# Mutating a minibinder against the DUF7674 domain-containing protein of Sediminibacterium ginsengisoli

Target sequence: MRFNHLSIDEVFKLLTQFNSDLNKFFAQYLQQEYSDLEKERLYYLDIAEIGRFIISNIETKTHIFTNFFVQVELILSNCDTDIENLVVVGLFESLQNSSSGKVDYHTYFDKWLLPVSKDKWNRLIDQWEGQKLTRD

Starting binder: DEAERRAERLDRIIDALQFLLFRAENLPDPEFARALREAAEDLLRRANEVLREAAKSGGPDFDPYKREFRKLEKEAQKFFRRYRRPFYRRFFRR

Here is the predicted structure of the unmutated complex.
């Protein structure tokens, strides 16, 4: 079968390698946080750092958002439930947290969120705030 | 330098926990909201204590603080995975 689920390493490559600045940022982050003596990966913290980087570009470099959310859509279309949880509860939650006070995360990202991502993004908001919210 | 970097990361964990506590105010399930609040408040208290003690001590040579930072990071990782994931699965059957 050609459509195997992505590994967690493939997820992080897809999220970071498309853009040289993000790739450099994340490589430096990994080098700083993990060593030969401390190898246990903290994936939910790692993915939150990617979210923080994305939000730091919200005022000046939103041109990378199109490609970033294309990667997110690819991941969510080809993943198991563990990776889905990492992306939704790890990455999307981090994006919503980091954007709070800067943009309205209920609507601001609608122009980049592709269909699967938009559904999961809105379901995450509904989990926290109730199902009466619509972002049509 | 390393101490500053570690403190900044712990600050980001604190911000994430505070955001979840804010969101928990609107949760419809009071038992889940209470469990999430208790766990998040425990981590917040402990993280703020480590930051406060590290600020008093200064300098990057405090190896005990390095172990406490990593311990809190591991606990925050478990919190984000454990409490967020069961809530998500139960509500949306995933």
């Amino acid at each position: 079968m050609r459509f195997n689920h992505l590994s967690i390493d493939e997820v992080f490559k897809l999220l970071t390698q498309f853009n040289s600045d993000l790739n450099k940022f994340f490589a430096q982050y990994l080098q700083q946080e993990y060593s030969d003596l401390e190898k246990e990966r903290l994936y939910y913290l790692d993915i939150a750092e990617i979210g923080r980087f994305i939000i730091s570009n919200i005022e000046t470099k939103t041109h990378i958002f199109t490609n970033f959310f294309v990667q997110v859509e690819l991941i969510l279309s080809n993943c198991d439930t563990d990776i889905e949880n990492l992306v939704v509860v790890g990455l999307f939650e981090s994006l919503q947290n980091s954007s709070s006070g800067k943009v309205d995360y209920h609507t601001y990202f609608d122009k980049w969120l592709l269909p699967v991502s938009k559904d999961k993004w809105n379901r995450l908001i509904d989990q926290w705030e109730g199902q009466k919210l619509t972002r049509d | 330098d390393e101490a500053e970097r570690r403190a900044e990361r712990l600050d980001r964990i604190i911000d994430a926990l505070q955001f979840l506590l804010f969101r928990a105010e609107n949760l419809p399930d009071p038992e889940f909201a209470r469990a999430l609040r208790e766990a998040a408040e425990d981590l917040l208290r402990r993280a703020n204590e480590v930051l406060r003690e590290a600020a008093k001590s200064g300098g990057p040579d405090f190896d005990p603080y390095k172990r406490e930072f990593r311990k809190l990071e591991k606990e925050a990782q478990k919190f984000f995975r454990r409490y967020r994931r069961p809530f998500y699965r139960r509500f949306f059957r995933r």

All structures and outcomes here were predicted by computer, and none was measured in a lab.

1. The mutant with Arg23Thr, Asn26Leu, Phe91Tyr and Arg94Gln was expected to show far weaker binding than the starting design. It could not be placed reliably on the target. Binder Arg23, in helix 1, had formed salt bridges with target Glu93 and Glu129, hydrogen-bonded to Gln96 and leaned on Trp128. The other mutated positions had made little or no contact, so losing this long cation was the likeliest cause.

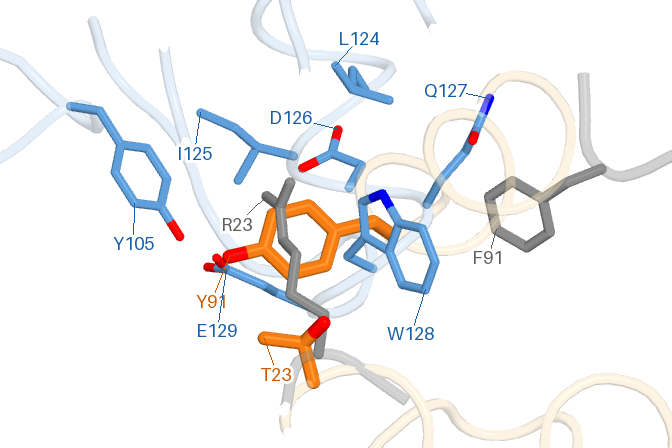
Arg23Thr and Phe91Tyr overlaid on the earlier pose near target Gln127, Trp128 and Glu129, with old side chains gray, new ones orange and target residues blue. Each close-up shows one of several predicted models, with close polar atoms joined by dashes; the text goes by what most predictions agree on, which may be fewer bonds.

2. Arg9Lys, Phe19Asp, Arg89Gln and Phe92Leu in the binder greatly weakened predicted binding, leaving no dependable pose. In helix 1, binder Arg9 had engaged target Tyr29, Glu33 and Leu45, while binder Phe19 had covered target Gln96 and Asn97. Replacing that ring with a carboxylate near an acidic surface may have hurt, although no mutation was isolated.

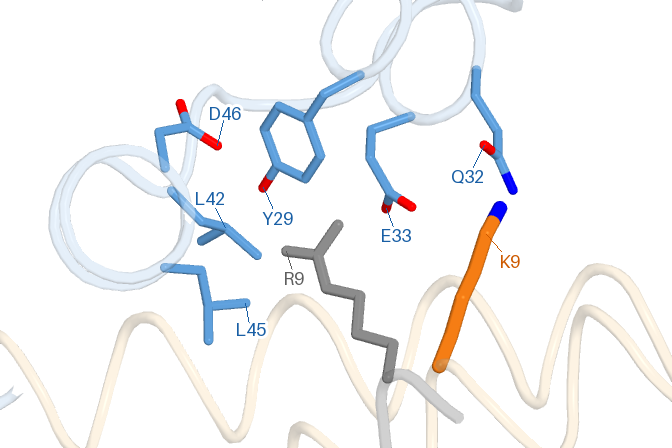
Arg9Lys near target Tyr29, Glu33 and Leu45.

3. The Arg12Phe and Phe91Trp mutant was predicted to bind the target worse. Binder Arg12, in helix 1, had paired with target Glu49 while lying against the like-charged Arg52. Phenylalanine contacted target Ala48 and Arg52 but gave up the salt bridge, and binder Ile13 lost touch with target Leu45. Binder Trp91 met target Gln127, apparently without compensating.

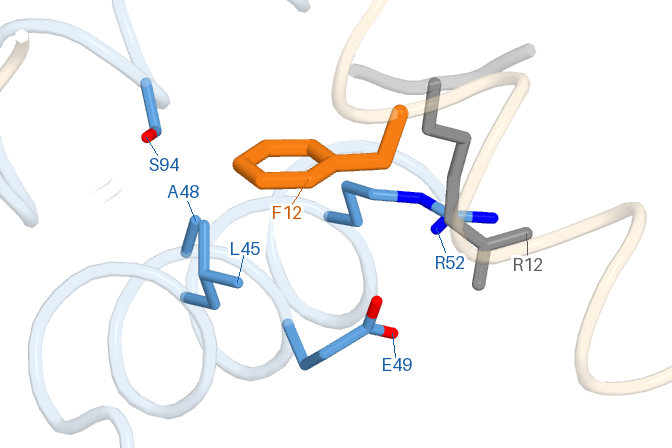
Arg12Phe near target Ala48, Glu49 and Arg52.

4. The mutant pairing Arg12Phe with Arg94Gln was expected to show weaker binding than the current lead, still the starting design. Binder position 94 made no lasting contact in either form. The salt bridge to target Glu49 disappeared again, suggesting that it mattered in this background.

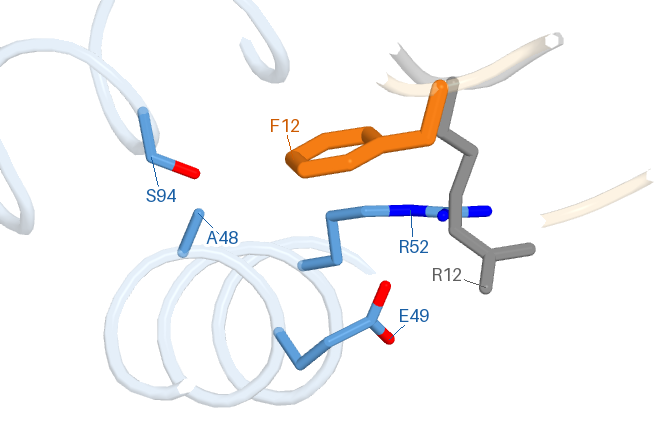
Arg12Phe beside target Ala48, Glu49, Arg52 and Ser94.

5. Phe87Asp and Phe91Gln, in the binder's C-terminal loop, left predicted binding about as it was. Binder Phe87 had rested on target Gln127, which binder Phe91 only grazed. Neither replacement held a contact, so these rings seemed to contribute little. The starting design remained the lead.

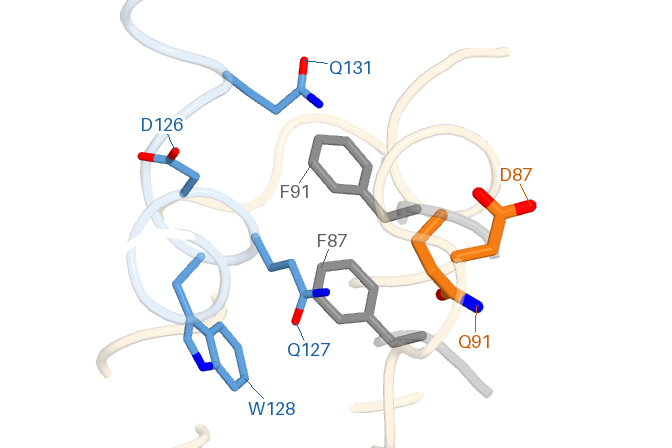
Phe87Asp and Phe91Gln near target Gln127 and Trp128.

6. The Gln77Asp and Phe91Trp mutant was predicted to bind better, and it became the current lead. Binder Gln77, in helix 3, had touched target Leu42 and Tyr44 and hydrogen-bonded to the latter's backbone. Aspartate bonded to the backbone of target Tyr43, Tyr44 and Leu45. These residues begin a helix, where free amide groups welcome a carboxylate. Binder Arg5 also gained a bond to the backbone of target Gln32. Since binder Trp91 held no contact, helix capping was the plausible explanation, though it was not tested alone.

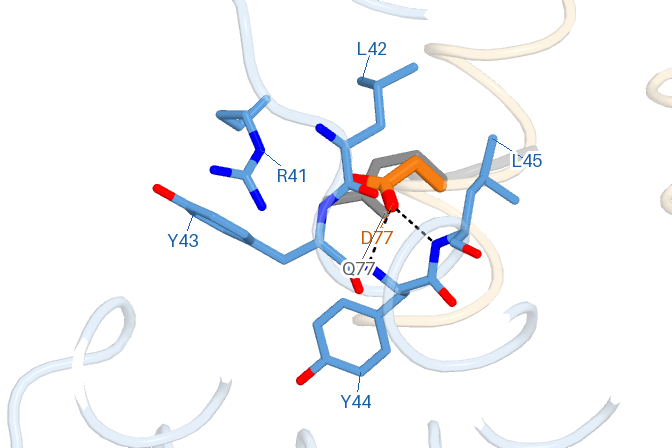
Gln77Asp near target Leu42, Tyr43, Tyr44 and Leu45.

7. The Glu8Asp and Arg84Lys mutant was expected to show binding on par with the current lead and was not kept. Both mutations conserved charge. Binder position 8 stayed off the interface, while lysine at 84, in helix 3, preserved the contact with target Val89 and added a hydrogen bond to its backbone, without evident benefit.

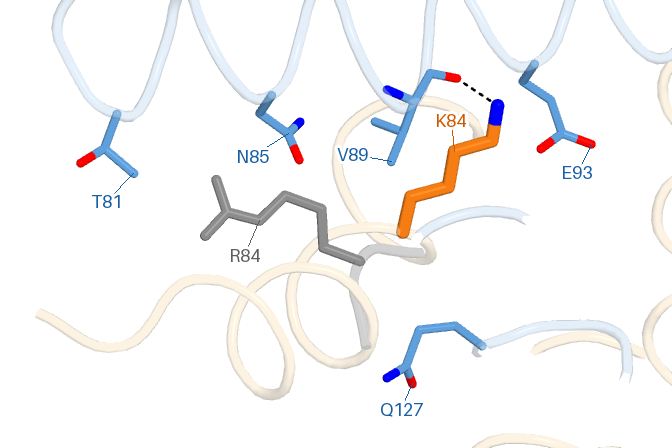
Arg84Lys near target Asn85, Val89 and Glu93.

8. Arg12Phe and Arg89Gln in the binder left modelled binding essentially unchanged, and the lead stood. Binder position 89 had no stable partner, and the salt bridge to target Glu49 was lost once more. This time binder Asp15, Arg23 and Phe87 gained contacts with target Asn97, Glu93 and Trp128, respectively. Those gains, or the anchoring by binder Asp77, may have cushioned the loss.

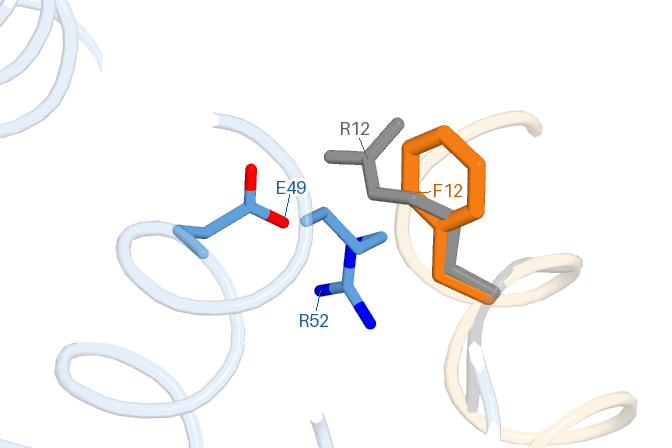
Arg12Phe with target Glu49 and Arg52.

9. The mutant carrying Arg12Gln, Leu27Lys, Arg70Tyr and Asp77Ile was predicted to bind far worse, and its placement was uncertain. Isoleucine's side chain could not accept the hydrogen bonds that binder Asp77 had. The salt bridges from binder Arg12 and Arg70 to target Glu49 and Glu38 also became impossible, and a charge replaced the leucine that had met target Trp128. Any of these could have contributed.

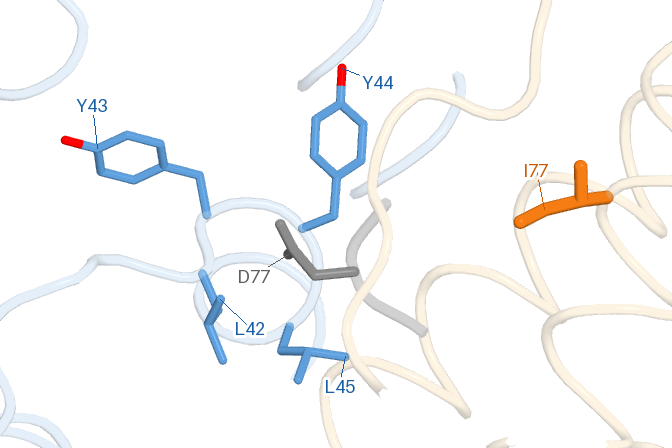
Asp77Ile overlaid on the earlier pose near target Leu42, Tyr43, Tyr44 and Leu45.

10. The Arg70Tyr and Arg81Ile mutant was expected to show much weaker binding than the current lead. Binder Arg70, in helix 3, had held a target loop through a salt bridge to Glu38, a backbone bond to Glu40 and packing against Leu42. Tyrosine touched only target Lys39. Binder Ile81 still met target Tyr44, but binder Asp77 lost its bond to target Tyr43. Removing positive charge near this acidic loop probably loosened the region.

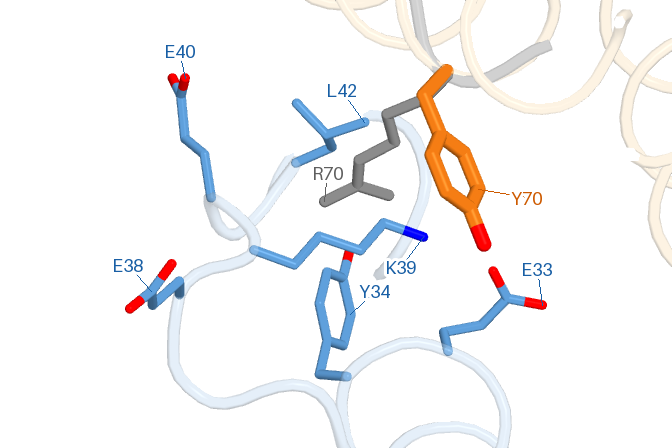
Arg70Tyr near target Glu38, Lys39, Glu40 and Leu42.

11. Arg12Glu, Leu20Trp, Arg23Trp and Arg85Thr in the binder sharply weakened predicted binding and shifted the pose. Binder Glu12 paired with target Arg52 but faced the like-charged Glu49, and binder Thr85 met target Asn85. Both new tryptophans contacted target Trp128, yet binder Arg23's polar links to target Glu93 and Gln96 were gone. Aromatic bulk seemed a poor substitute for them.

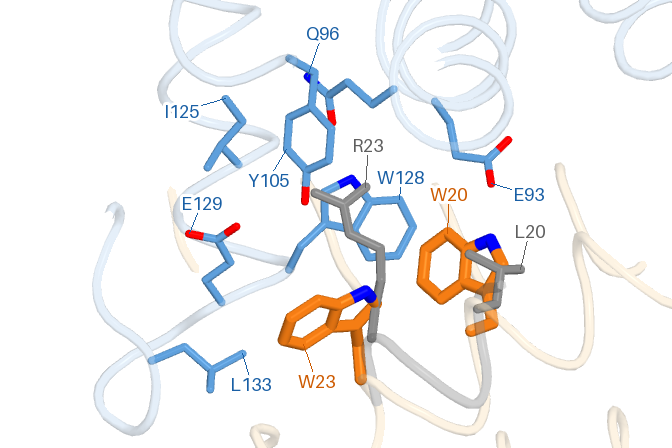
Leu20Trp and Arg23Trp near target Glu93, Gln96, Trp128 and Glu129.

12. The Glu73Arg and Arg81Leu mutant was computed to bind far worse. In helix 3, binder Arg73 turned a like-charge pairing with target Glu33 into a salt bridge and bonded to target Tyr29, while binder Leu81 stayed on target Tyr44. However, the binder moved, and its Arg9 lost both its hydrogen bond to target Tyr29 and its contact with Leu45. The arginines may have competed for one site, or the charge at binder position 81 may have been missed.

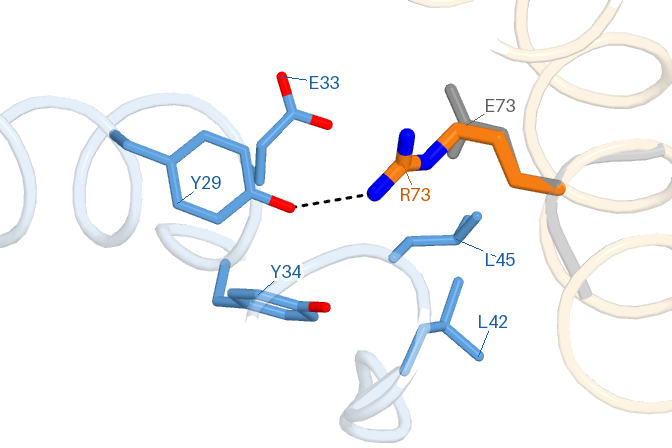
Glu73Arg near target Tyr29, Glu33, Leu42 and Leu45.

13. The Ala7Leu and Tyr83Glu mutant was expected to show far weaker binding than the current lead, and no trustworthy pose emerged. Neither original residue, in binder helices 1 and 3, had consistently touched the target, so contacts did not explain the result. A disturbance of the binder's own fold was one possibility.

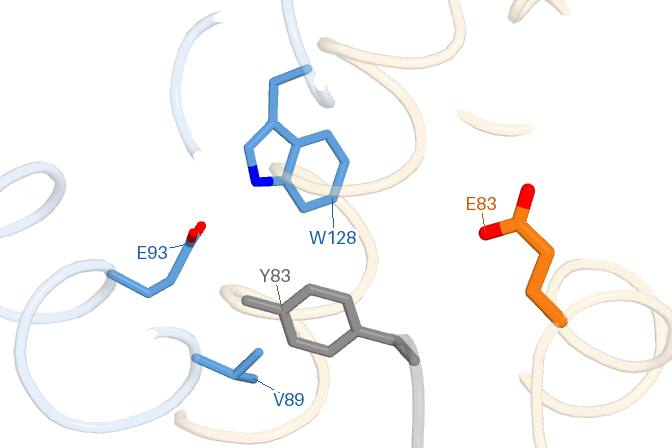
Tyr83Glu overlaid on the earlier pose near target Val89, Glu93 and Trp128.

14. Arg9Lys, Leu20Thr, Asn26Gly and Arg85Ala in the binder strengthened predicted binding, and all were carried forward as the current lead. Binder Lys9 retained the hydrogen bond to target Tyr29 and the salt bridge to Glu33, while the other new residues only brushed the target. Binder Phe19 and Arg23 gained packing against target Glu93, and binder Arg89 reached target Asn85. Smaller side chains may have let their neighbors settle closer, but no single mutation could be credited.

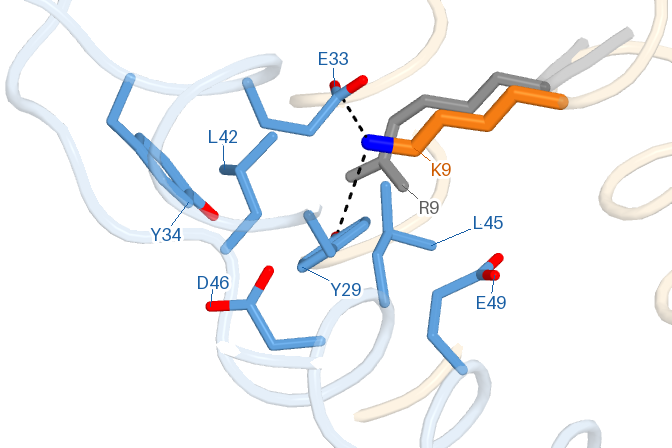
Arg9Lys beside target Tyr29, Glu33, Tyr34 and Leu45.

15. The mutant with Thr20Trp, Phe22Gln, Arg23Met and Gly26Ala was predicted to bind much worse. Binder Met23 lay against target Gln127 and Trp128 but lacked arginine's polar links to Glu93, Gln96 and Glu129. Binder Trp20 met target Val89 and Glu93, binder Ala26 met target Gln131, and position 22 stayed off the interface. Binder Leu27 and Leu36 both left target Trp128. As in mutant 11, bulk at 20 together with lost charge at 23 appeared costly.

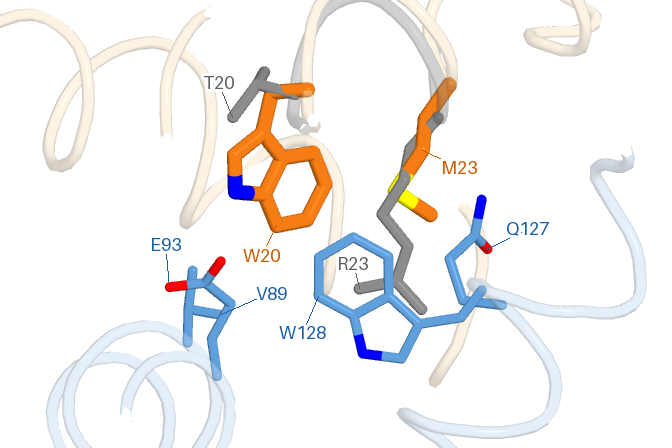
Thr20Trp and Arg23Met near target Val89, Glu93, Gln127 and Trp128, with the old binder overlaid on the new pose.

16. The Arg12Glu, Phe80Leu, Arg84Met and Arg89Lys mutant was expected to show much weaker binding than the current lead and could not be positioned with confidence. Binder Phe80 had covered target Tyr44 and Leu45, and binder Arg84 had bonded to the backbone of target Val89 while touching Glu93 and Trp128. Losing that ring and that cation, while placing an acid near target Glu49, plausibly undermined several patches at once.

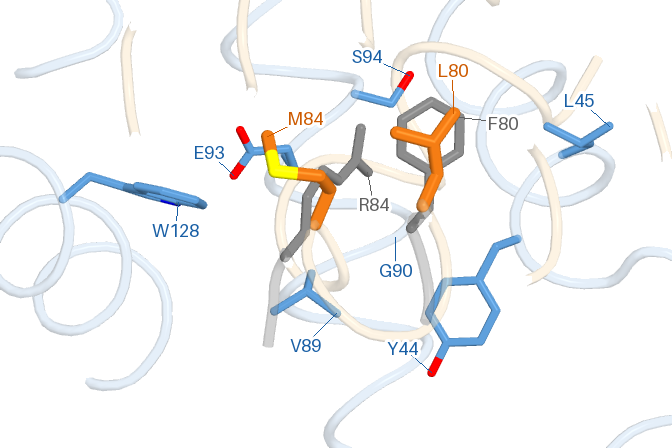
Phe80Leu and Arg84Met overlaid on the earlier pose near target Tyr44, Leu45, Val89 and Glu93.

Mutant 14 had the best predicted binding overall, differing from the start by Arg9Lys, Leu20Thr, Asn26Gly, Gln77Asp, Arg85Ala and Phe91Trp.

Final binder: DEAERRAEKLDRIIDALQFTLFRAEGLPDPEFARALREAAEDLLRRANEVLREAAKSGGPDFDPYKREFRKLEKEADKFFRRYRAPFYRRWFRR

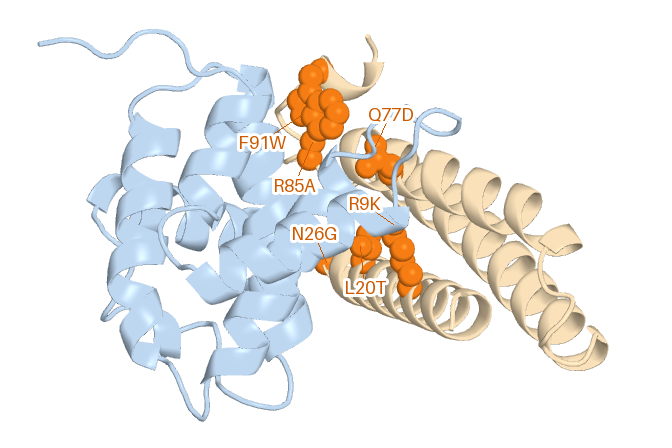
The final complex, with the target pale blue, the binder pale orange and side chains that differ from the start as orange spheres.

The predictions favored a binder that met this target's acidic patches with long positive side chains. In helix 1, these were Arg5, Arg6 and lysine or arginine at 9 for target Glu33, Arg12 for target Glu49, and Arg23 for target Glu93 and Glu129. In helix 3, Arg70 and Lys74 faced target Glu38 and Glu40, and either arginine or lysine served at 84. The notable exception was binder position 77, where a short carboxylate suited the backbone of target Tyr43 to Leu45. Nonpolar support came from binder Ile13 and Phe80 around target Leu45, binder Phe19 over target Gln96 and Asn97, and binder Leu27 and Leu36 on target Trp128. Small residues suited binder positions 20, 26 and 85, while 87 and 91 tolerated change.

The predictions disfavored mutants that removed the binder's arginine at 23, 70 or 81, or introduced tryptophan at 20, arginine at 73, isoleucine at 77, or an acid at 12, 19 or 83. Each of these mutations came with others, so the cautions apply most firmly to the combinations tried.